Nanobody design against a biotin carboxyl carrier protein

The target, the biotin carboxyl carrier protein of acetyl-CoA carboxylase from Alphaproteobacteria, poses a problem of mixed chemistry. Its site sets aromatic rings and prolines among charged side chains and exposed backbone. A binder has to cover the nonpolar surface without stranding the polar groups that lose their water in the process.

Target sequence: MAIIQIVPPVPGILYLSPTPGAALFKQPGDAVAAGETVALVEVMKSFLPVEAEAAGTFVRYLVDNEANVEPDQAVCEIEG

Starting nanobody: EVKLVESGGGLVQPGGSLRLSCAASGSISSLMIVGWYRQTPGKQRDLVADIIGPSRIDYGDSVKGRFTISRDNTKNTVYLQMNSLKPEDTAVYYCYGLDADDEEYWGQGTQVTVSS

Predicted complex (target, then binder):
Amino acid sequence: MAIIQIVPPVPGILYLSPTPGAALFKQPGDAVAAGETVALVEVMKSFLPVEAEAAGTFVRYLVDNEANVEPDQAVCEIEG
Amino acid sequence: EVKLVESGGGLVQPGGSLRLSCAASGSISSLMIVGWYRQTPGKQRDLVADIIGPSRIDYGDSVKGRFTISRDNTKNTVYLQMNSLKPEDTAVYYCYGLDADDEEYWGQGTQVTVSS
Repeated sequence: MAIIQIVPPVPGILYLSPTPGAALFKQPGDAVAAGETVALVEVMKSFLPVEAEAAGTFVRYLVDNEANVEPDQAVCEIEG
Repeated sequence: EVKLVESGGGLVQPGGSLRLSCAASGSISSLMIVGWYRQTPGKQRDLVADIIGPSRIDYGDSVKGRFTISRDNTKNTVYLQMNSLKPEDTAVYYCYGLDADDEEYWGQGTQVTVSS
């Protein structure tokens, strides 16, 4: 079982849910499909999906909602 | 689908106050950005205030300290409290929303006129 770290495609502000006050995109133990959105990153008030590179089981988020993130910074882990 | 409808505009004297409301059909919590823009004839729409995500708020420089934006998700409403109004604040005020798919939503606008 390999741990896969997901990074944002661009630097920005990370959101862990699809809208304010909604449940998180993923909870520990959730199935994740390749290409599935697990977070949003905001750049200049535009929102881009942060997508899983591979299918697996969601382990945890590594950063808090509204954290500033960089493209080389892992934001969540998936177990493949 | 979200539809935005403004209310609360009108005529007010300089130094006065108005409170604008923006009611959303559907859920306002479905919007990542909610806010207010204003436009005078012949000019582009200018940001007045917006709320980004759960808590980040931006104000336009000319209204900072005088206007306060807020939202009430239980009432599906965004408010703009406008204090210490000046003739320069005269404009059509538009409610604005942006969802997570970058789809924009605009109200039809409400006229605010500040004049003695």

All structures and outcomes here come from a model that predicts structure, and none has been tested experimentally. Numbering is sequential along each chain, not an antibody scheme. Every replacement is in the binder, and each mutant is made from and compared with the template, the best design so far.

At the start, the binder's CDR2 loop pairs Asp50 and Asp58 with target Lys45, and Arg56 with target Glu42. Its Met32 and Ile33 in CDR1 and Leu98 in CDR3 gather around target Phe47.

Changing proline 54 to threonine in CDR2 is predicted to be helpful. Proline rests against target Tyr15 and Glu66. Threonine exchanges the Tyr15 contact for Pro20 and hydrogen bonds to Glu66 through both backbone and side chain. Proline has neither a backbone NH nor a hydroxyl to offer a carboxylate, which probably explains the gain. Thr54 joins the template.

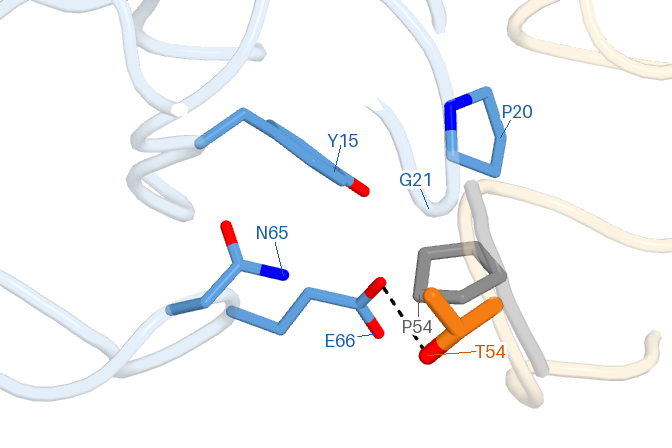
Proline 54 to threonine near target Tyr15, Pro20 and Glu66, with the old side chain gray, the new one orange and the target blue. Here and below, any dashes link polar atoms that lie close in one sampled model; a bond that most other predictions lack is treated as absent in the text.

With aspartate 102 to asparagine in CDR3, predicted binding is much stronger. Both residues hydrogen bond to the backbone of target Phe47, and asparagine actually gives up aspartate's contact and hydrogen bond with target Ser46. The benefit may come from meeting that backbone with a neutral amide, which can donate as well as accept and costs less to desolvate. Asn102 is carried forward.

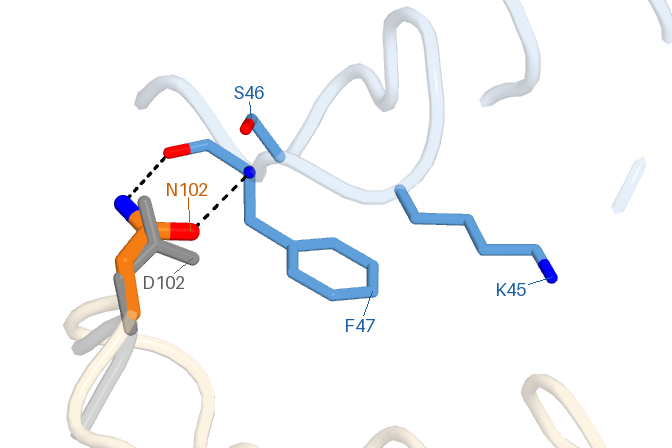
Aspartate 102 to asparagine near target Ser46 and Phe47.

Leucine 98 to lysine, also in CDR3, is predicted to be harmless but no improvement. Nonpolar contact with target Phe47 gives way to a hydrogen bond with the backbone of target Lys45, apparently an even trade. The template keeps leucine.

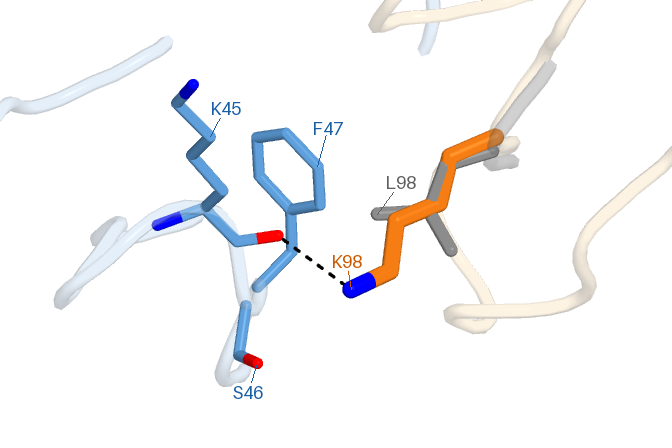
Leucine 98 to lysine near target Lys45, Ser46 and Phe47.

A mutant combining serine 29 to threonine, methionine 32 to phenylalanine, threonine 54 to arginine and aspartate 99 to leucine is expected to be a weaker binder. Phe32 covers more of the target than methionine, adding Pro18, Pro20 and Leu40, while position 99 stays peripheral. However, position 29 loses its backbone hydrogen bond to target Thr19, and Arg54 fails to replace threonine's bonds to target Glu66 despite its complementary charge. These losses may outweigh the extra packing, and none of the replacements is kept.

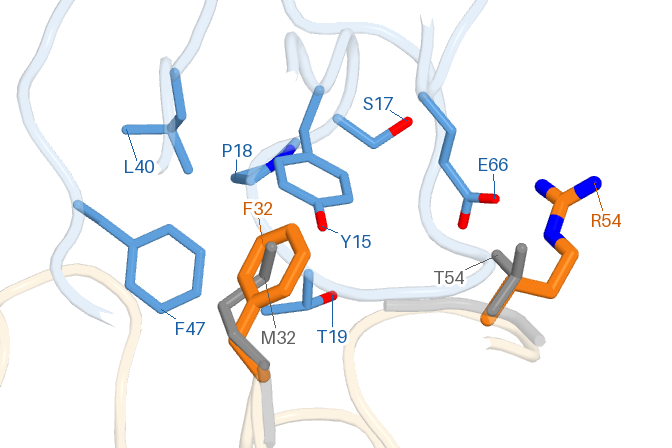
Methionine 32 to phenylalanine and threonine 54 to arginine near target Tyr15, Pro18, Phe47 and Glu66.

Computed binding goes up with leucine 31 to phenylalanine, methionine 32 to tryptophan, isoleucine 33 to tyrosine and leucine 98 to lysine together. Trp32 retains methionine's contacts with target Tyr15, Thr19 and Phe47, reaches Pro20 and Asn65, and hydrogen bonds to the Ser17 backbone. An indole suits such a patch because it combines a broad nonpolar face with a donor. Tyr33 lies against target Lys45 and Phe47 as isoleucine did, Phe31 only grazes target Pro20, and Lys98 now combines its backbone bond with Phe47 contact. The credit cannot be divided here, and all four enter the template.

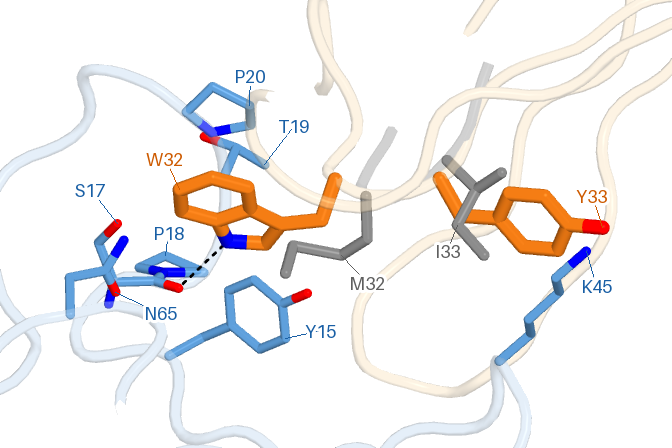
Methionine 32 to tryptophan and isoleucine 33 to tyrosine near target Tyr15, Ser17, Pro20 and Lys45.

Pairing tyrosine 33 to phenylalanine with asparagine 102 to phenylalanine is predicted to be very harmful. The complex is too uncertain for its contacts to be read. Both replacements strip away polar groups, including the amide that faces the target's Phe47 backbone, but either could be responsible. The template stands.

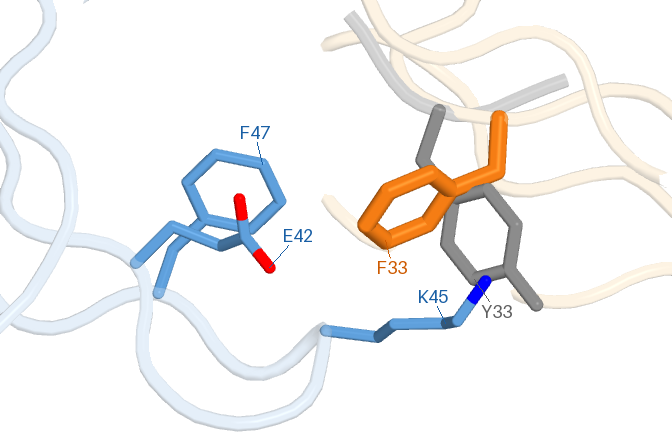
Tyrosine 33 to phenylalanine near target Glu42, Lys45 and Phe47.

For serine 30 to glycine, isoleucine 52 to leucine, threonine 54 to arginine and lysine 98 to phenylalanine, predicted binding is far weaker. No reliable arrangement emerges, and the set is dropped. It removes the side chains that bond to target Glu66 and the Lys45 backbone, and reshapes the one lying against target Glu42 and Lys45, so several causes are plausible.

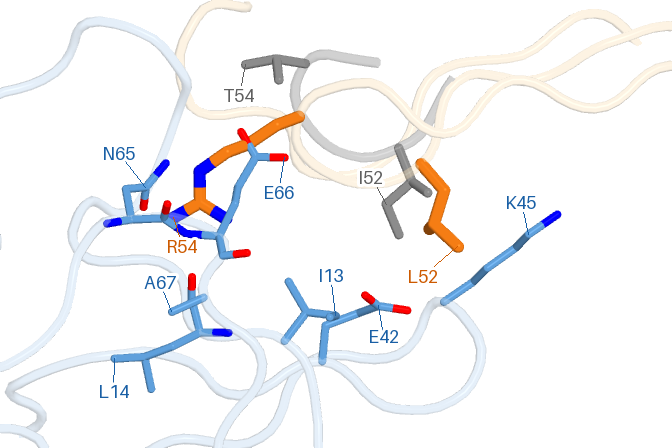
Isoleucine 52 to leucine and threonine 54 to arginine, laid onto the template's pose, near target Glu42, Lys45 and Glu66.

The mutant with phenylalanine 31 to tyrosine and lysine 98 to isoleucine is expected to be a much weaker binder. Its placement on the target is unresolved, and it is set aside. Isoleucine cannot make lysine's bond to the target's Lys45 backbone, but leucine served equally well there earlier, so branching at 98 or the new hydroxyl at 31 may matter more.

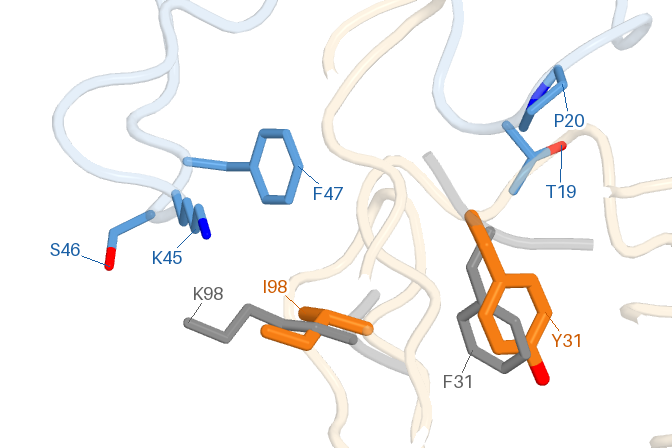
Lysine 98 to isoleucine and phenylalanine 31 to tyrosine, laid onto the template's pose, near target Pro20, Lys45 and Phe47.

Computed binding goes down sharply with phenylalanine 31 to isoleucine plus asparagine 102 to isoleucine. Again the model cannot settle on a complex. An isoleucine side chain has no way to hydrogen bond to the target's Phe47 backbone, though the ring lost at 31 could also contribute. Neither is kept.

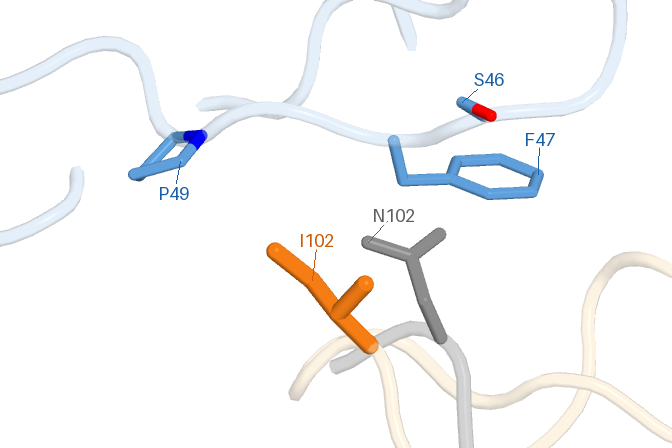
Asparagine 102 to isoleucine near target Ser46, Phe47 and Pro49.

Phenylalanine 31 to isoleucine with glycine 53 to serine is predicted to be very harmful. Both positions remain marginal to the interface, yet their neighbours shift. Trp32 moves its hydrogen bond from the backbone of target Ser17 to that of Pro18, Tyr33 leaves target Phe47, and Thr54 loses its backbone bond to target Glu66. The pair may disturb the shapes of CDR1 and CDR2, and it is discarded.

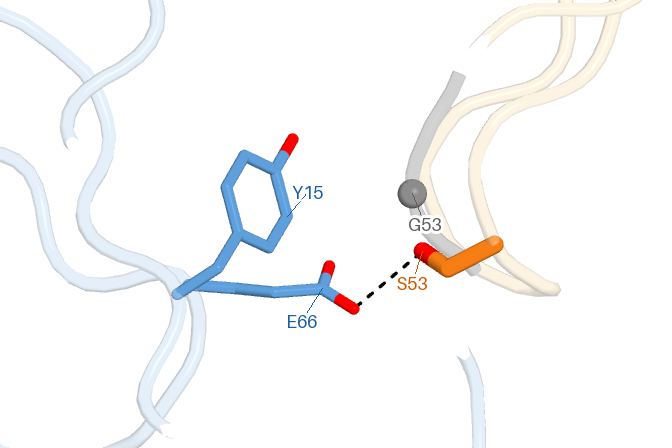
Glycine 53 to serine near target Tyr15 and Glu66.

Reverting tyrosine 33 to isoleucine alone makes predicted binding much weaker. Isoleucine still meets target Lys45 and Phe47, but Trp32 again swaps target Ser17 for Pro18, and Ile52 and Thr54 lose packing against target Glu42 and Glu66, respectively. In this template the tyrosine seems to hold the surrounding residues in register, and it stays.

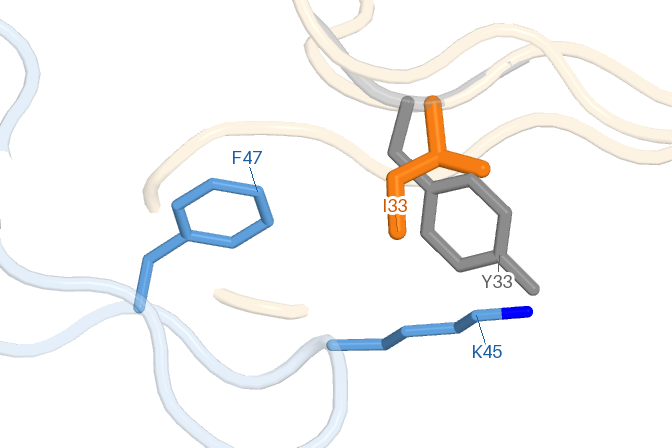
Tyrosine 33 to isoleucine near target Lys45 and Phe47.

Together, phenylalanine 31 to tyrosine, tyrosine 33 to aspartate, lysine 98 to leucine and aspartate 99 to arginine are expected to give a far weaker binder. There is no dependable model of the contacts. A carboxylate in place of the ring beside target Phe47 is one likely cost among several, and the template is unchanged.

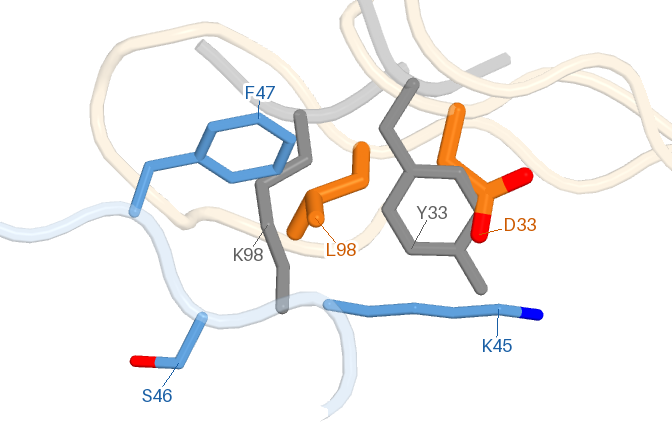
Lysine 98 to leucine and tyrosine 33 to aspartate near target Lys45, Ser46 and Phe47.

With phenylalanine 31 to histidine, tryptophan 32 to asparagine, glycine 53 to arginine and alanine 100 to threonine, computed binding goes down steeply. Arg53 takes over much of tryptophan's patch on target Tyr15, Thr19, Pro20 and Phe47, while Asn32 and Thr100 hydrogen bond to the target's Pro18 backbone. Meanwhile Tyr33 parts from target Phe47 and Thr54 loses its backbone bond to target Glu66. The new polar contacts apparently do not repay the lost rings and altered fit, so none is retained.

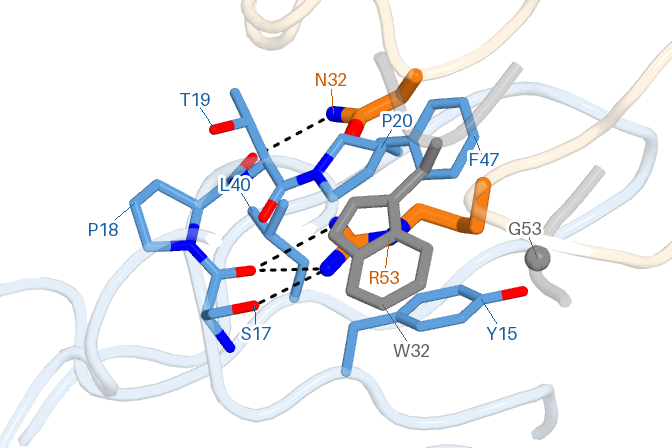
Tryptophan 32 to asparagine and glycine 53 to arginine near target Tyr15, Ser17, Pro18 and Phe47.

On its own, phenylalanine 31 to valine is predicted to be very harmful. Either side chain merely brushes target Pro20, and the mutant even gains contacts elsewhere, including a bond from Trp32 to the target's Pro18 backbone. Direct contacts do not explain the result. Phe31 may support the conformation of CDR1, which would also fit the other mutants that remove it, and it remains.

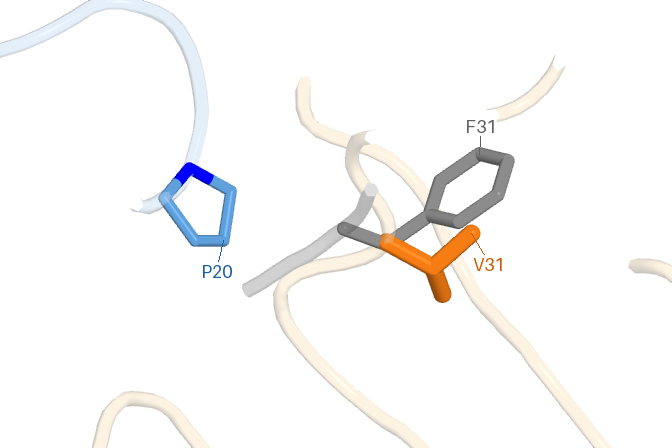
Phenylalanine 31 to valine near target Pro20.

Aspartate 101 to tyrosine leaves computed binding about level. Neither residue makes lasting contact with the target, which probably explains the tolerance. The template keeps aspartate.

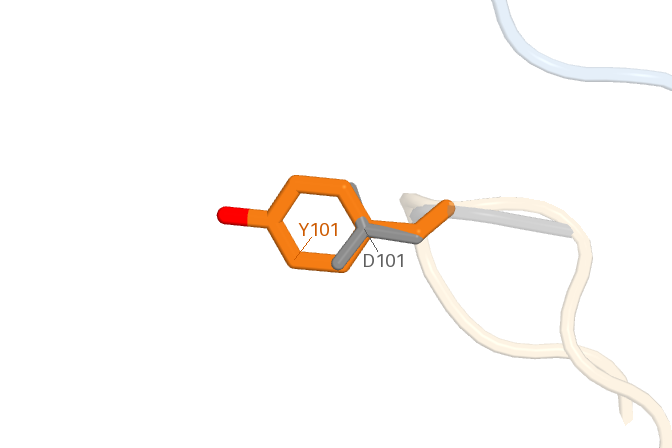
Aspartate 101 to tyrosine, with no target residue near enough to draw.

For asparagine 102 to threonine, predicted binding is much weaker. Threonine touches target Phe47 but loses the hydrogen bond to its backbone and the contact with target Ser46. Being neutral and polar is therefore not enough, and the amide's reach and geometry seem to matter. Asn102 stays.

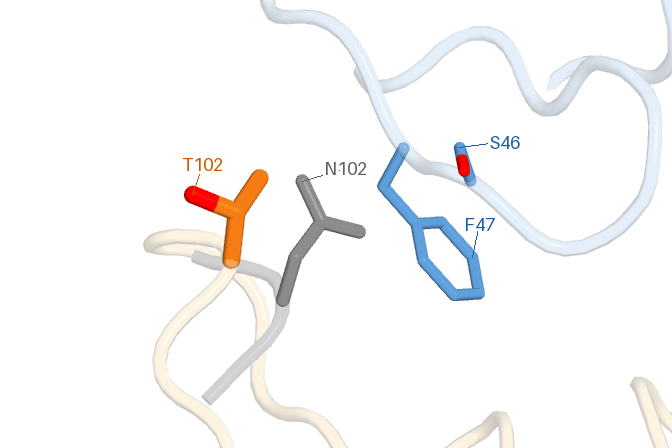
Asparagine 102 to threonine near target Ser46 and Phe47.

Aspartate 99 to histidine is predicted to be harmless, with no clear gain. Like aspartate, histidine only skirts target Phe47, though it also approaches Pro18 and Thr19. Lys98 gains a hydrogen bond to target Ser46 as Asn102 loses contact with it, changes that may offset each other. It is not adopted.

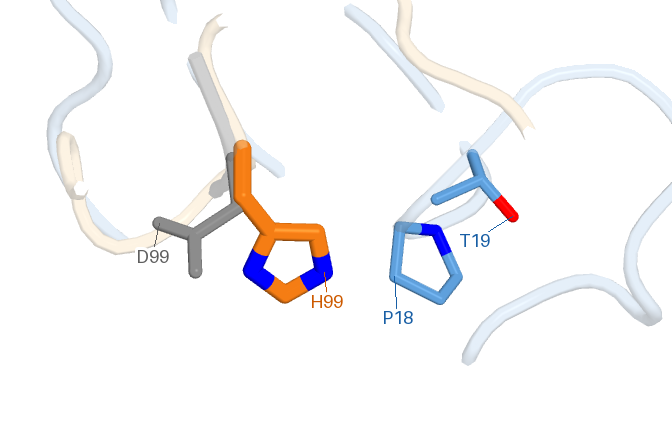
Aspartate 99 to histidine near target Pro18 and Thr19.

The mutant with alanine 100 to methionine and aspartate 101 to tyrosine is expected to be a stronger binder. Alanine reaches only target Leu40, whereas the long, flexible methionine also covers Pro18 and Phe25. Binder Ser30 gains a hydrogen bond to target Thr19. Tyr101 still has no steady contact and made little difference alone, so methionine's nonpolar packing is the likely source of the gain. Both are kept.

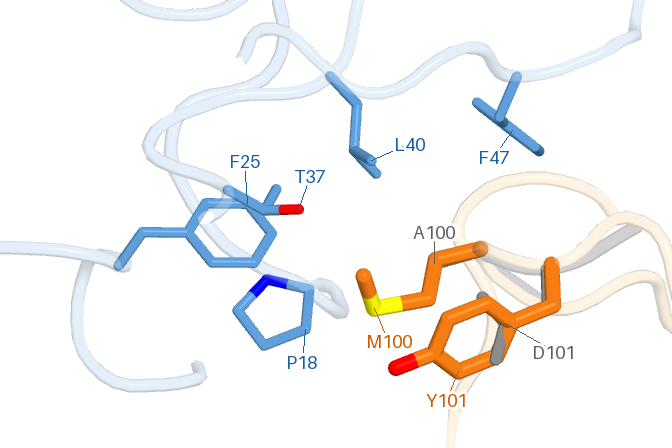
Alanine 100 to methionine and aspartate 101 to tyrosine near target Pro18, Phe25 and Leu40.

This mutant is the best design overall, with a confidently modelled interface and predicted binding far stronger than at the start. It carries Phe31, Trp32, Tyr33, Thr54, Lys98, Met100, Tyr101 and Asn102.

Final nanobody: EVKLVESGGGLVQPGGSLRLSCAASGSISSFWYVGWYRQTPGKQRDLVADIIGTSRIDYGDSVKGRFTISRDNTKNTVYLQMNSLKPEDTAVYYCYGKDMYNEEYWGQGTQVTVSS

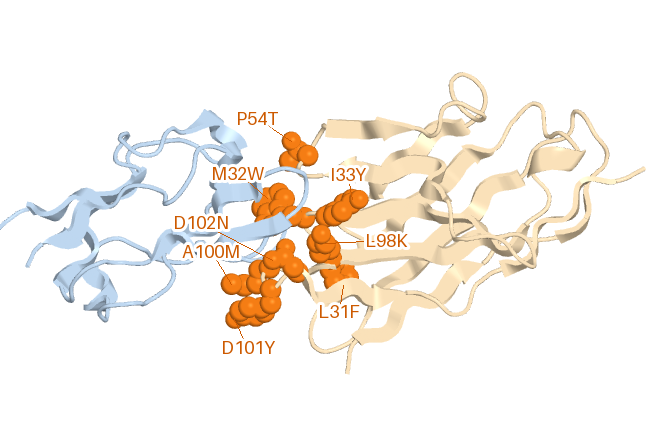
The final complex, with the target pale blue, the binder pale orange and side chains that differ from the start as orange spheres.

The predictions favor a binder that covers this target's nonpolar patches and meets the nearby polar groups with well-placed hydrogen bonds. In CDR1 that means Trp32 across target Tyr15, Pro20 and Phe47, Tyr33 against target Lys45 and Phe47, and Phe31 despite its slight contact. In CDR2 it means a small donor, Thr54, for target Glu66. The salt bridges from Asp50, Asp58 and Arg56 to target Lys45 and Glu42 persist, although no mutant tests them. In CDR3 the predictions favor an amide at 102 for the target's Phe47 backbone and a long nonpolar side chain at 100 for target Pro18, Phe25 and Leu40, with some freedom at 99 and 101.

The clearest things to avoid are smaller branched residues at 31 or 33 and aspartate or threonine at 102. Arginine at 54, nonpolar residues at 102 and replacements of Gly53 also appear only in mutants with weaker predicted binding, but always alongside other changes, so the case against them is less certain.